Engineer: How does an antibody grip a surface that mixes exposed strand backbone and hydrophobic side chains with lysines, arginines and aspartates? The target is an ATP-binding protein from Actinomycetota, possibly just one domain of it.

Target: MEIKIGIQHTARELNLESNLSAEEVEAAVAAALKDGGVLTLADEKDRKVLIPGSKIAYVELGEPTGRRVGFGAI

Starting Fv: VH: EVQLVESGGGLVQPGGSLRLSCAASGFTISEYLMHWVRQAPGKGLEWVASIIASNGETYYADSVKGRFTISADTSKNTAYLQMNSLRAEDTAVYYCARDPGFKILNDPDSGYYWGQGTLVTVSS VL: DIQMTQSPSSLSASVGDRVTITCRASQSVGAELAWYQQKPGKAPKLLIYSASYLQSGVPSRFSGSRSGTDFTLTISSLQPEDFATYYCQQSFSDVYTFGQGTKVEIK

Backbone model:
């Protein structure tokens, strides 16, 4: 599944491929947003991505959901 | 190779002005948050200002608000700190730093980098 | 602004000692706390990011932990090259702040 992550302080969008389900990704994002936690995801390229929850602008899940998860840009 | 090179420091009298430059190479500053951090002789680190180079949004420490202005010129890949109404307590080494806002392990695009600093001395 | 209070301000220790430095945030910063090491005349060096994650190339004797708004840097067995000043820094708010520093000196 393709995951796209927008970062609040840059124009950069991170792209990663994950074996997690959409539900697992949504739960991890929700947990990171809730307490100023850190979103930790690993992709198929052996990259470990750590993003402070306060710096997540949006998360877009690829097929089959096409869902965007995040809180508005501030 | 990522590099940050500060320049423009020197001796200035109280009430004077200086402009510091932070020339970046090996990356595009519009993709990052850029900081100025200072350290007075024998003292700790003090964050001074930040700029989100992509949209120009800025933030300042209370100690410098109204006197200092951070800016960026993306065409020159350079951040600046305009320092006005300088005081003796502004005497410090000024560092420029790059902040990606995230971390990818073993990826230099997500690394934090600091320059070696430029000395500003405010003295009568 | 979020204030970061480090303790102690300085300490003396011997090679091989376990050293613990603490940092308290005046309000929640989540896990958005970094630890820096600085030697005289040098720029700060990142040791720990996101409270507990070790920066690449930093020896494993360094570790960080979080309990609410209290953060700890631990050096499990102090080495000669570890005599330096250590700073915590929060990046949760748009206004970043450092602790006042902890100087670790040879006994």

Analyst: Structures and binding effects here are predictions, not measurements, and may be mistaken. Numbering is sequential along each chain. Initially, heavy K103 and L105 in CDR-H3 pair backbones with target L50 and K48, while light E32 forms a salt bridge with target K55.

Engineer: What about heavy L105I/light G30D? Heavy L105 also rests against target K48 and L50; light G30 grazes target D35 and G36.

Analyst: Computed binding is about unchanged, so the starting design remains the incumbent. Isoleucine, similarly hydrophobic, keeps leucine's contacts, and light D30 meets target G36.

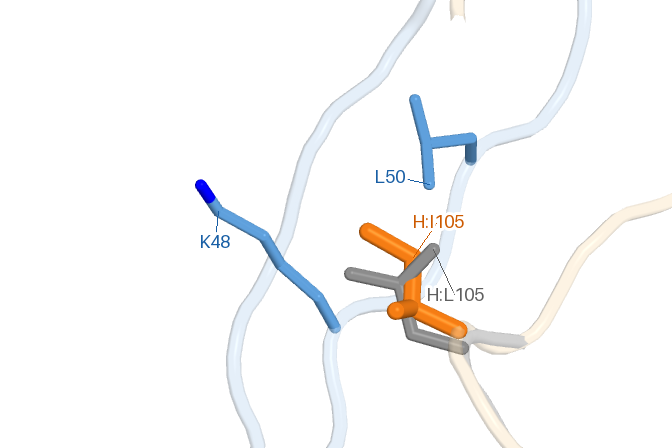
Heavy L105I beside target K48 and L50, with the old side chain gray, the new orange and target residues blue. Dashes in these pictures mark polar contacts in a single prediction; the discussion ignores those that don't recur across predictions.

Engineer: And heavy S30A/L105K, pairing that leucine with a CDR-H1 serine that brushes target A11?

Analyst: The mutant is predicted to weaken binding, and has no reliable modelled placement. Lysine beside target K48 may be repelled, though the serine's loss could contribute.

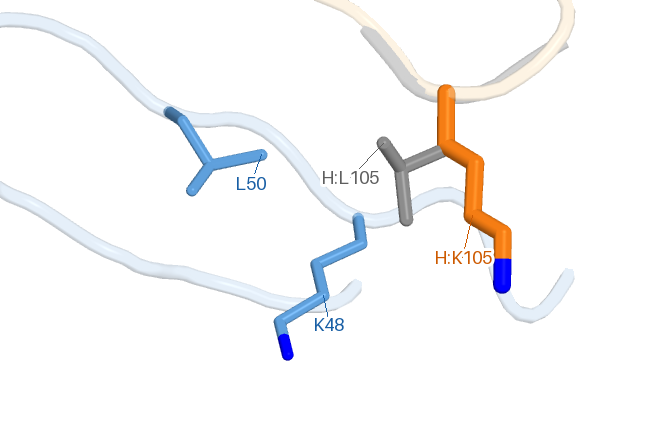
Heavy L105K with target K48 and L50.

Engineer: Take heavy I104W/D107W/light Y53M. Heavy I104 leans on target R47, heavy D107 skims it, and light Y53 covers target L50.

Analyst: Computed binding goes down, and the complex is uncertain. The tryptophans may crowd CDR-H3, or target L50 may miss its aromatic cover.

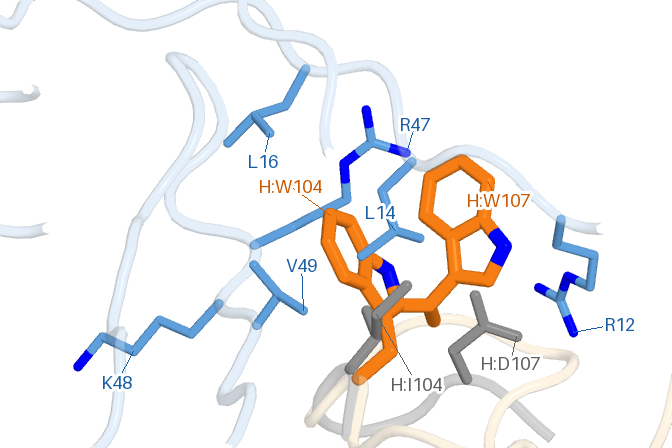
Heavy I104W/D107W with target R47, K48 and V49.

Engineer: Heavy D109L/light G30R? The aspartate just reaches target R12, and the glycine borders target D35 and G36.

Analyst: This is predicted to diminish binding, with no dependable geometry. Removing an acid near an arginine is one plausible cost.

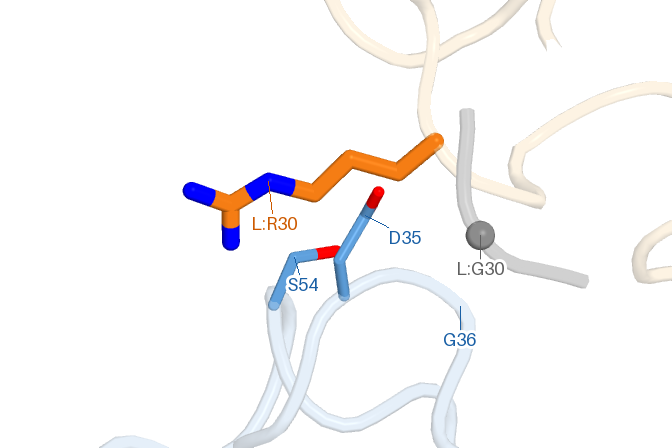
Light G30R with target D35, G36 and S54.

Engineer: In heavy F102Y/K103M, the phenylalanine lies against target I7, R12 and L14, and the lysine bonds through its backbone to target L50.

Analyst: Computed binding goes up, making this the incumbent. Heavy Y102 retains target R12 and L14, and heavy M103 keeps the backbone bond. Heavy Y32 reaches target R12 and light Y49 reaches target P52, though heavy I104 leaves target R47. Shedding a positive charge may suit this basic site, but neither mutation is isolated.

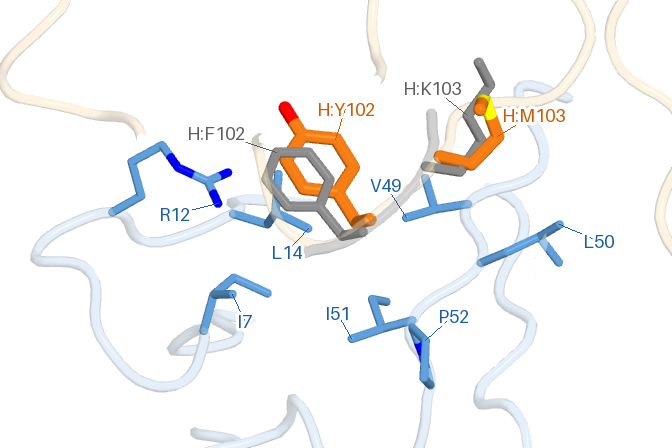
Heavy F102Y/K103M with target I7, R12, L14 and L50.

Engineer: What of heavy E31Y/L105E? The glutamate touches target R12; the leucine still sits against target K48 and L50.

Analyst: The pair is predicted to strengthen binding and is carried forward. Heavy Y31 spans target A11 and R12, and heavy D109 gains a salt bridge to that arginine. Heavy E105 lies along target R47 and K48, keeping the backbone pairing and adding a hydrogen bond to that lysine's backbone. An acid probably suits these basic neighbours, consistent with the L105K mutant.

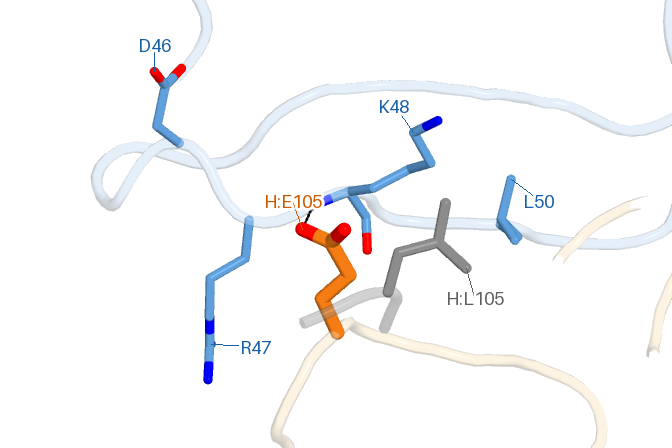
Heavy L105E with target R47, K48 and L50.

Engineer: Heavy Y32R/P100K? Both old residues graze target T10, and the proline also target I7.

Analyst: Computed binding goes down sharply, leaving no trustworthy arrangement. Added positive charge may be unwelcome, and proline may help shape CDR-H3.

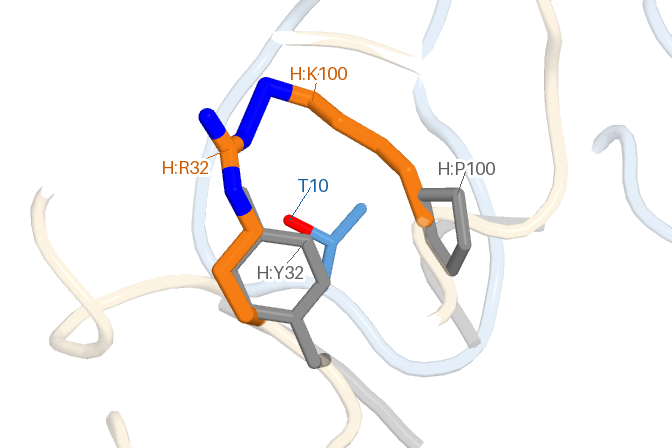
Heavy Y32R/P100K with target T10.

Engineer: Consider heavy Y31E/G101F. The tyrosine covers target A11 and R12; the glycine skirts target I7, P52 and K55.

Analyst: It is predicted to weaken binding. Heavy E31 forms a salt bridge with target R12 while heavy D109 loses its own, so the bridge merely changes hands. Heavy F101 meets target I7, H9 and K55, but its bulk may strain the loop.

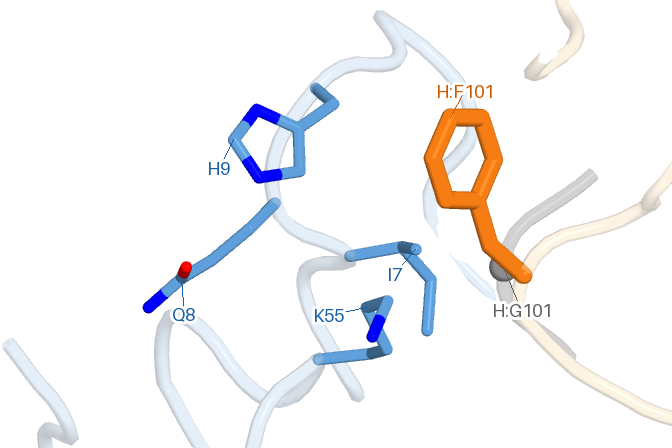
Heavy G101F with target I7, H9 and K55.

Engineer: And heavy Y31F/Y102Q/light Y53W? Heavy Y31 contacts target A11 and R12. Heavy Y102 contacts target I7 and L14 and hydrogen-bonds to target R12. Light Y53 lies over target K48 and L50.

Analyst: Together they are predicted to diminish binding greatly, with no settled placement. Glutamine probably covers the hydrophobic patch poorly, though the blame cannot be divided.

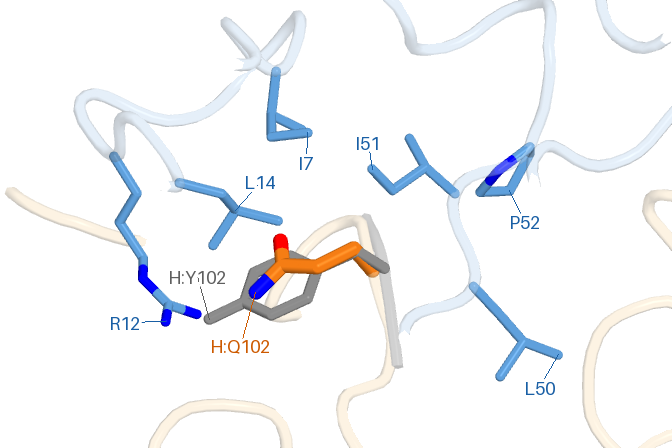
Heavy Y102Q with target I7, R12 and L14.

Engineer: Heavy I52V/light S50T changes both CDR2 loops. The isoleucine touches target H9; the serine hardly reaches target V38 and P52.

Analyst: Computed binding goes up, and this becomes the incumbent. Heavy V52 keeps target H9, while light T50 settles against target V38. Threonine's extra methyl may improve the fit, but the valine could matter too.

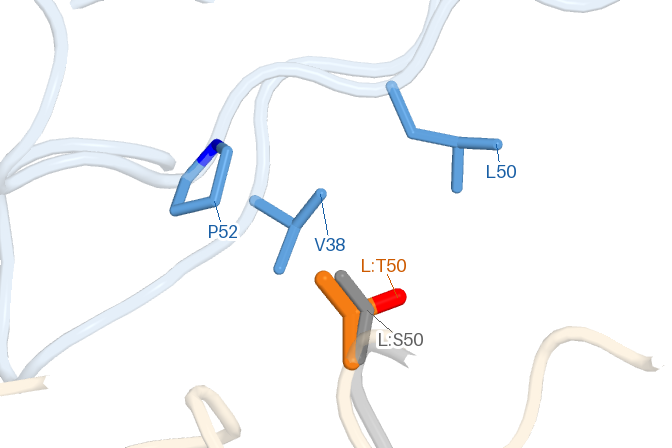
Light S50T with target V38, L50 and P52.

Engineer: What about heavy Y59D/Y102L/D107G? Heavy Y59 touches target H9, heavy D107 skims target R47, and heavy Y102 now contacts target I51 alongside I7, R12 and L14.

Analyst: A large drop in computed binding results, and the docking is unresolved. Leucine offers neither ring nor hydroxyl for target R12, so hydrophobicity alone may not suffice; the other mutations cloud that inference.

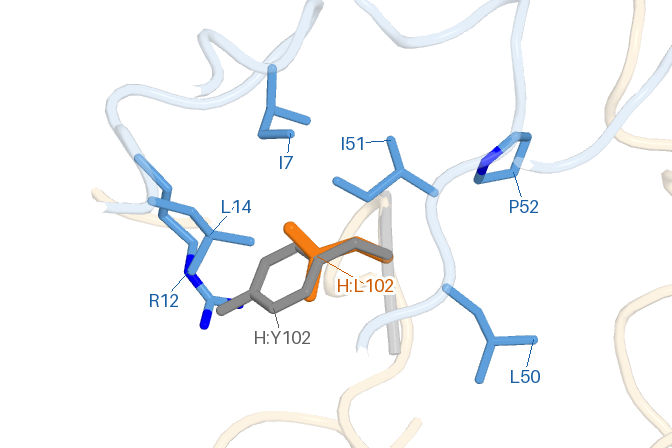
Heavy Y102L with target I7, R12, L14 and I51.

Engineer: Heavy Y31R/G101S/light F92D? The tyrosine covers target A11 and R12, the glycine skirts target I7, I51, P52 and K55, and the phenylalanine rests on target G36.

Analyst: This mutant is predicted to weaken binding severely. Heavy R31 puts like charge beside target R12, a likely penalty. Heavy S101 touches target K55, but light D92 gives up target G36 and only brushes target S54 and K55.

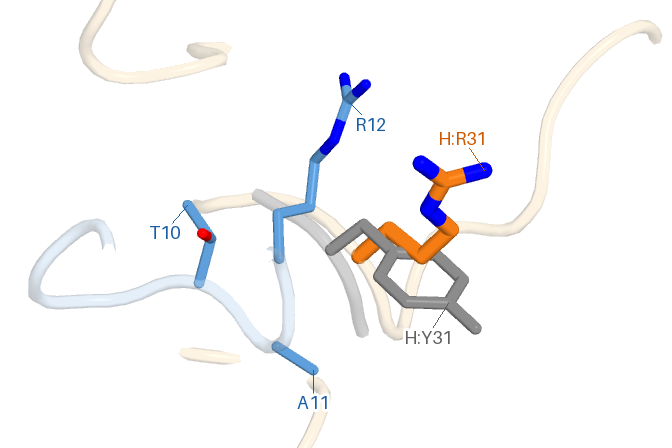
Heavy Y31R with target T10, A11 and R12.

Engineer: In heavy I104Y/Y112D/light Y96R, heavy I104 contacts target R47 and V49, heavy Y112 has no lasting partner, and light Y96 grazes target K55.

Analyst: The combination is predicted to boost binding and takes over as incumbent. Heavy Y104 keeps those contacts and hydrogen-bonds to target D43, a plausible benefit that the earlier tryptophan, lacking a hydroxyl, might miss. Heavy D112 stays clear of the target. Light R96 sits near the like charge of target K55, so its contacts do not explain the gain.

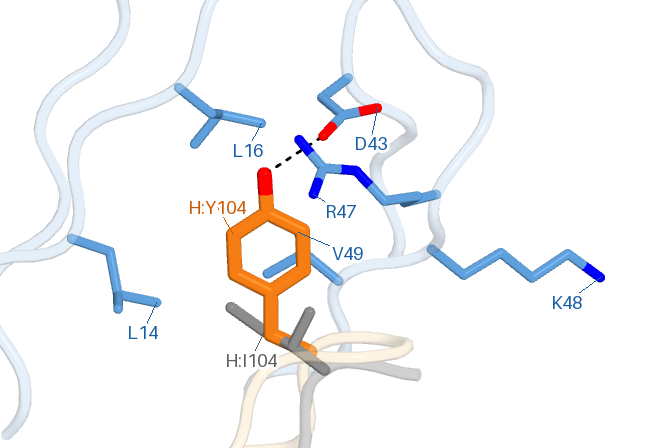
Heavy I104Y with target D43, R47 and V49.

Engineer: Light E32V/T50S? Besides its salt bridge to target K55, the glutamate touches target P52 and hydrogen-bonds to target S54. The threonine contacts target V38.

Analyst: Computed binding goes down. Light S50 still meets target V38, but light V32 keeps only target P52. The lost polar bonds are the likelier cause.

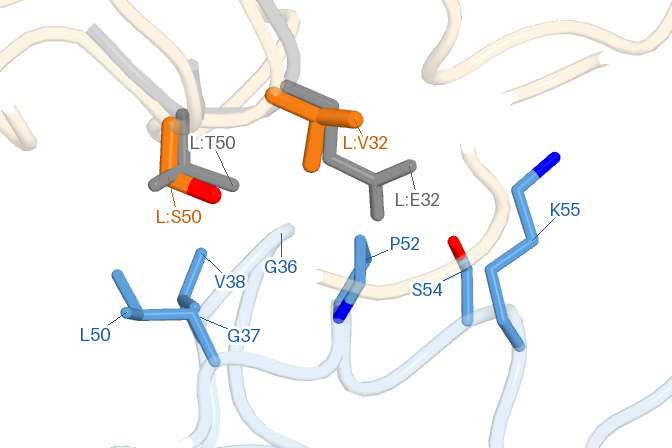
Light E32V/T50S with target V38, P52, S54 and K55.

Engineer: How about heavy G101P/light F92Y, with the glycine skirting target I7, I51, P52 and K55 and the phenylalanine on target G36?

Analyst: They are predicted to diminish binding markedly. Heavy P101 meets target T10, and light Y92 shifts to target S54 and K55. Heavy Y102 loses its packing against target R12, suggesting that proline distorts the loop.

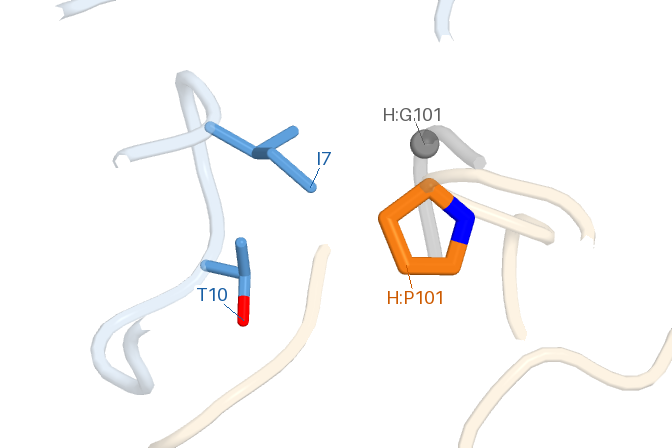
Heavy G101P with target I7 and T10.

Engineer: And heavy L33E/light T50S? The leucine brushes target T10; the threonine contacts target V38.

Analyst: Computed binding holds about level, so the incumbent stays. Heavy E33 bonds to target H9 and bridges to target K55, but light E32 loses its bridge, apparently another exchange. Light S50 retains target V38, which again casts suspicion on light E32V in the earlier pair.

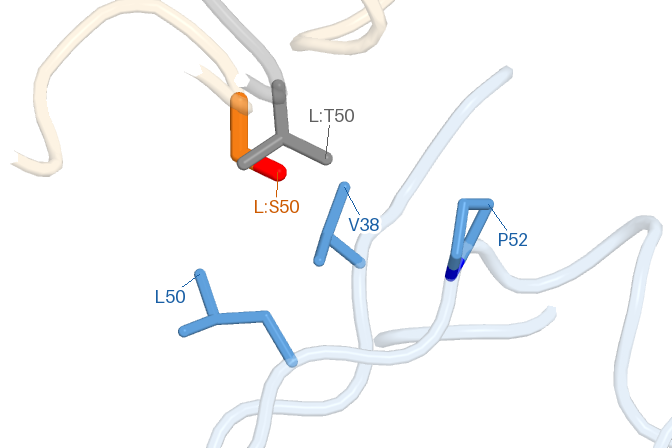
Light T50S with target V38, L50 and P52.

Engineer: Which design comes out best?

Analyst: The one carrying heavy E31Y/I52V/F102Y/K103M/I104Y/L105E/Y112D and light S50T/Y96R. It is predicted to strengthen binding greatly over the start, with a confidently modelled interface.

Final Fv: VH: EVQLVESGGGLVQPGGSLRLSCAASGFTISYYLMHWVRQAPGKGLEWVASIVASNGETYYADSVKGRFTISADTSKNTAYLQMNSLRAEDTAVYYCARDPGYMYENDPDSGDYWGQGTLVTVSS VL: DIQMTQSPSSLSASVGDRVTITCRASQSVGAELAWYQQKPGKAPKLLIYTASYLQSGVPSRFSGSRSGTDFTLTISSLQPEDFATYYCQQSFSDVRTFGQGTKVEIK

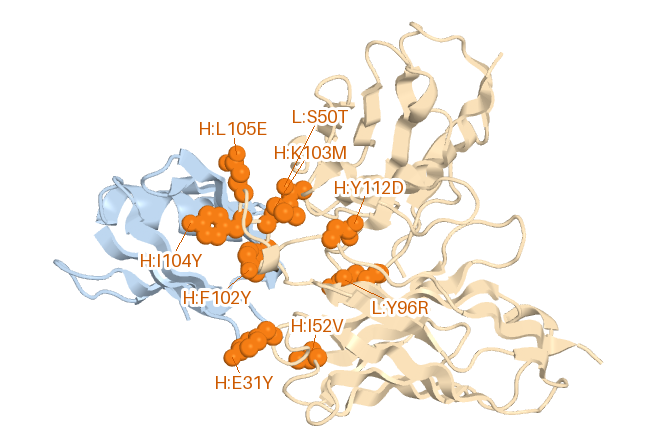
The final complex, with target pale blue, antibody pale orange and side chains differing from the start as orange spheres.

Engineer: What does this target want from a binder?

Analyst: The predictions favor CDR-H3 backbone pairing with target K48 and L50, through an acid at heavy 105 and an uncharged residue at heavy 103. They favor tyrosine at heavy 102 over target I7, L14 and I51, and at heavy 104 to reach target D43. Target R12 suits heavy Y31, Y32 and D109 around it. On the light chain, they favor E32 for target S54 and K55, a small side chain at 50 for target V38, and the rings of Y53 and F92.

They disfavor replacing heavy G101, removing the ring at heavy 102, and adding positive charge near target R12 or K48, although light R96 is tolerated near target K55. A salt bridge that displaces another appears to add little. Since every mutant combines mutations, each single-position preference remains an inference.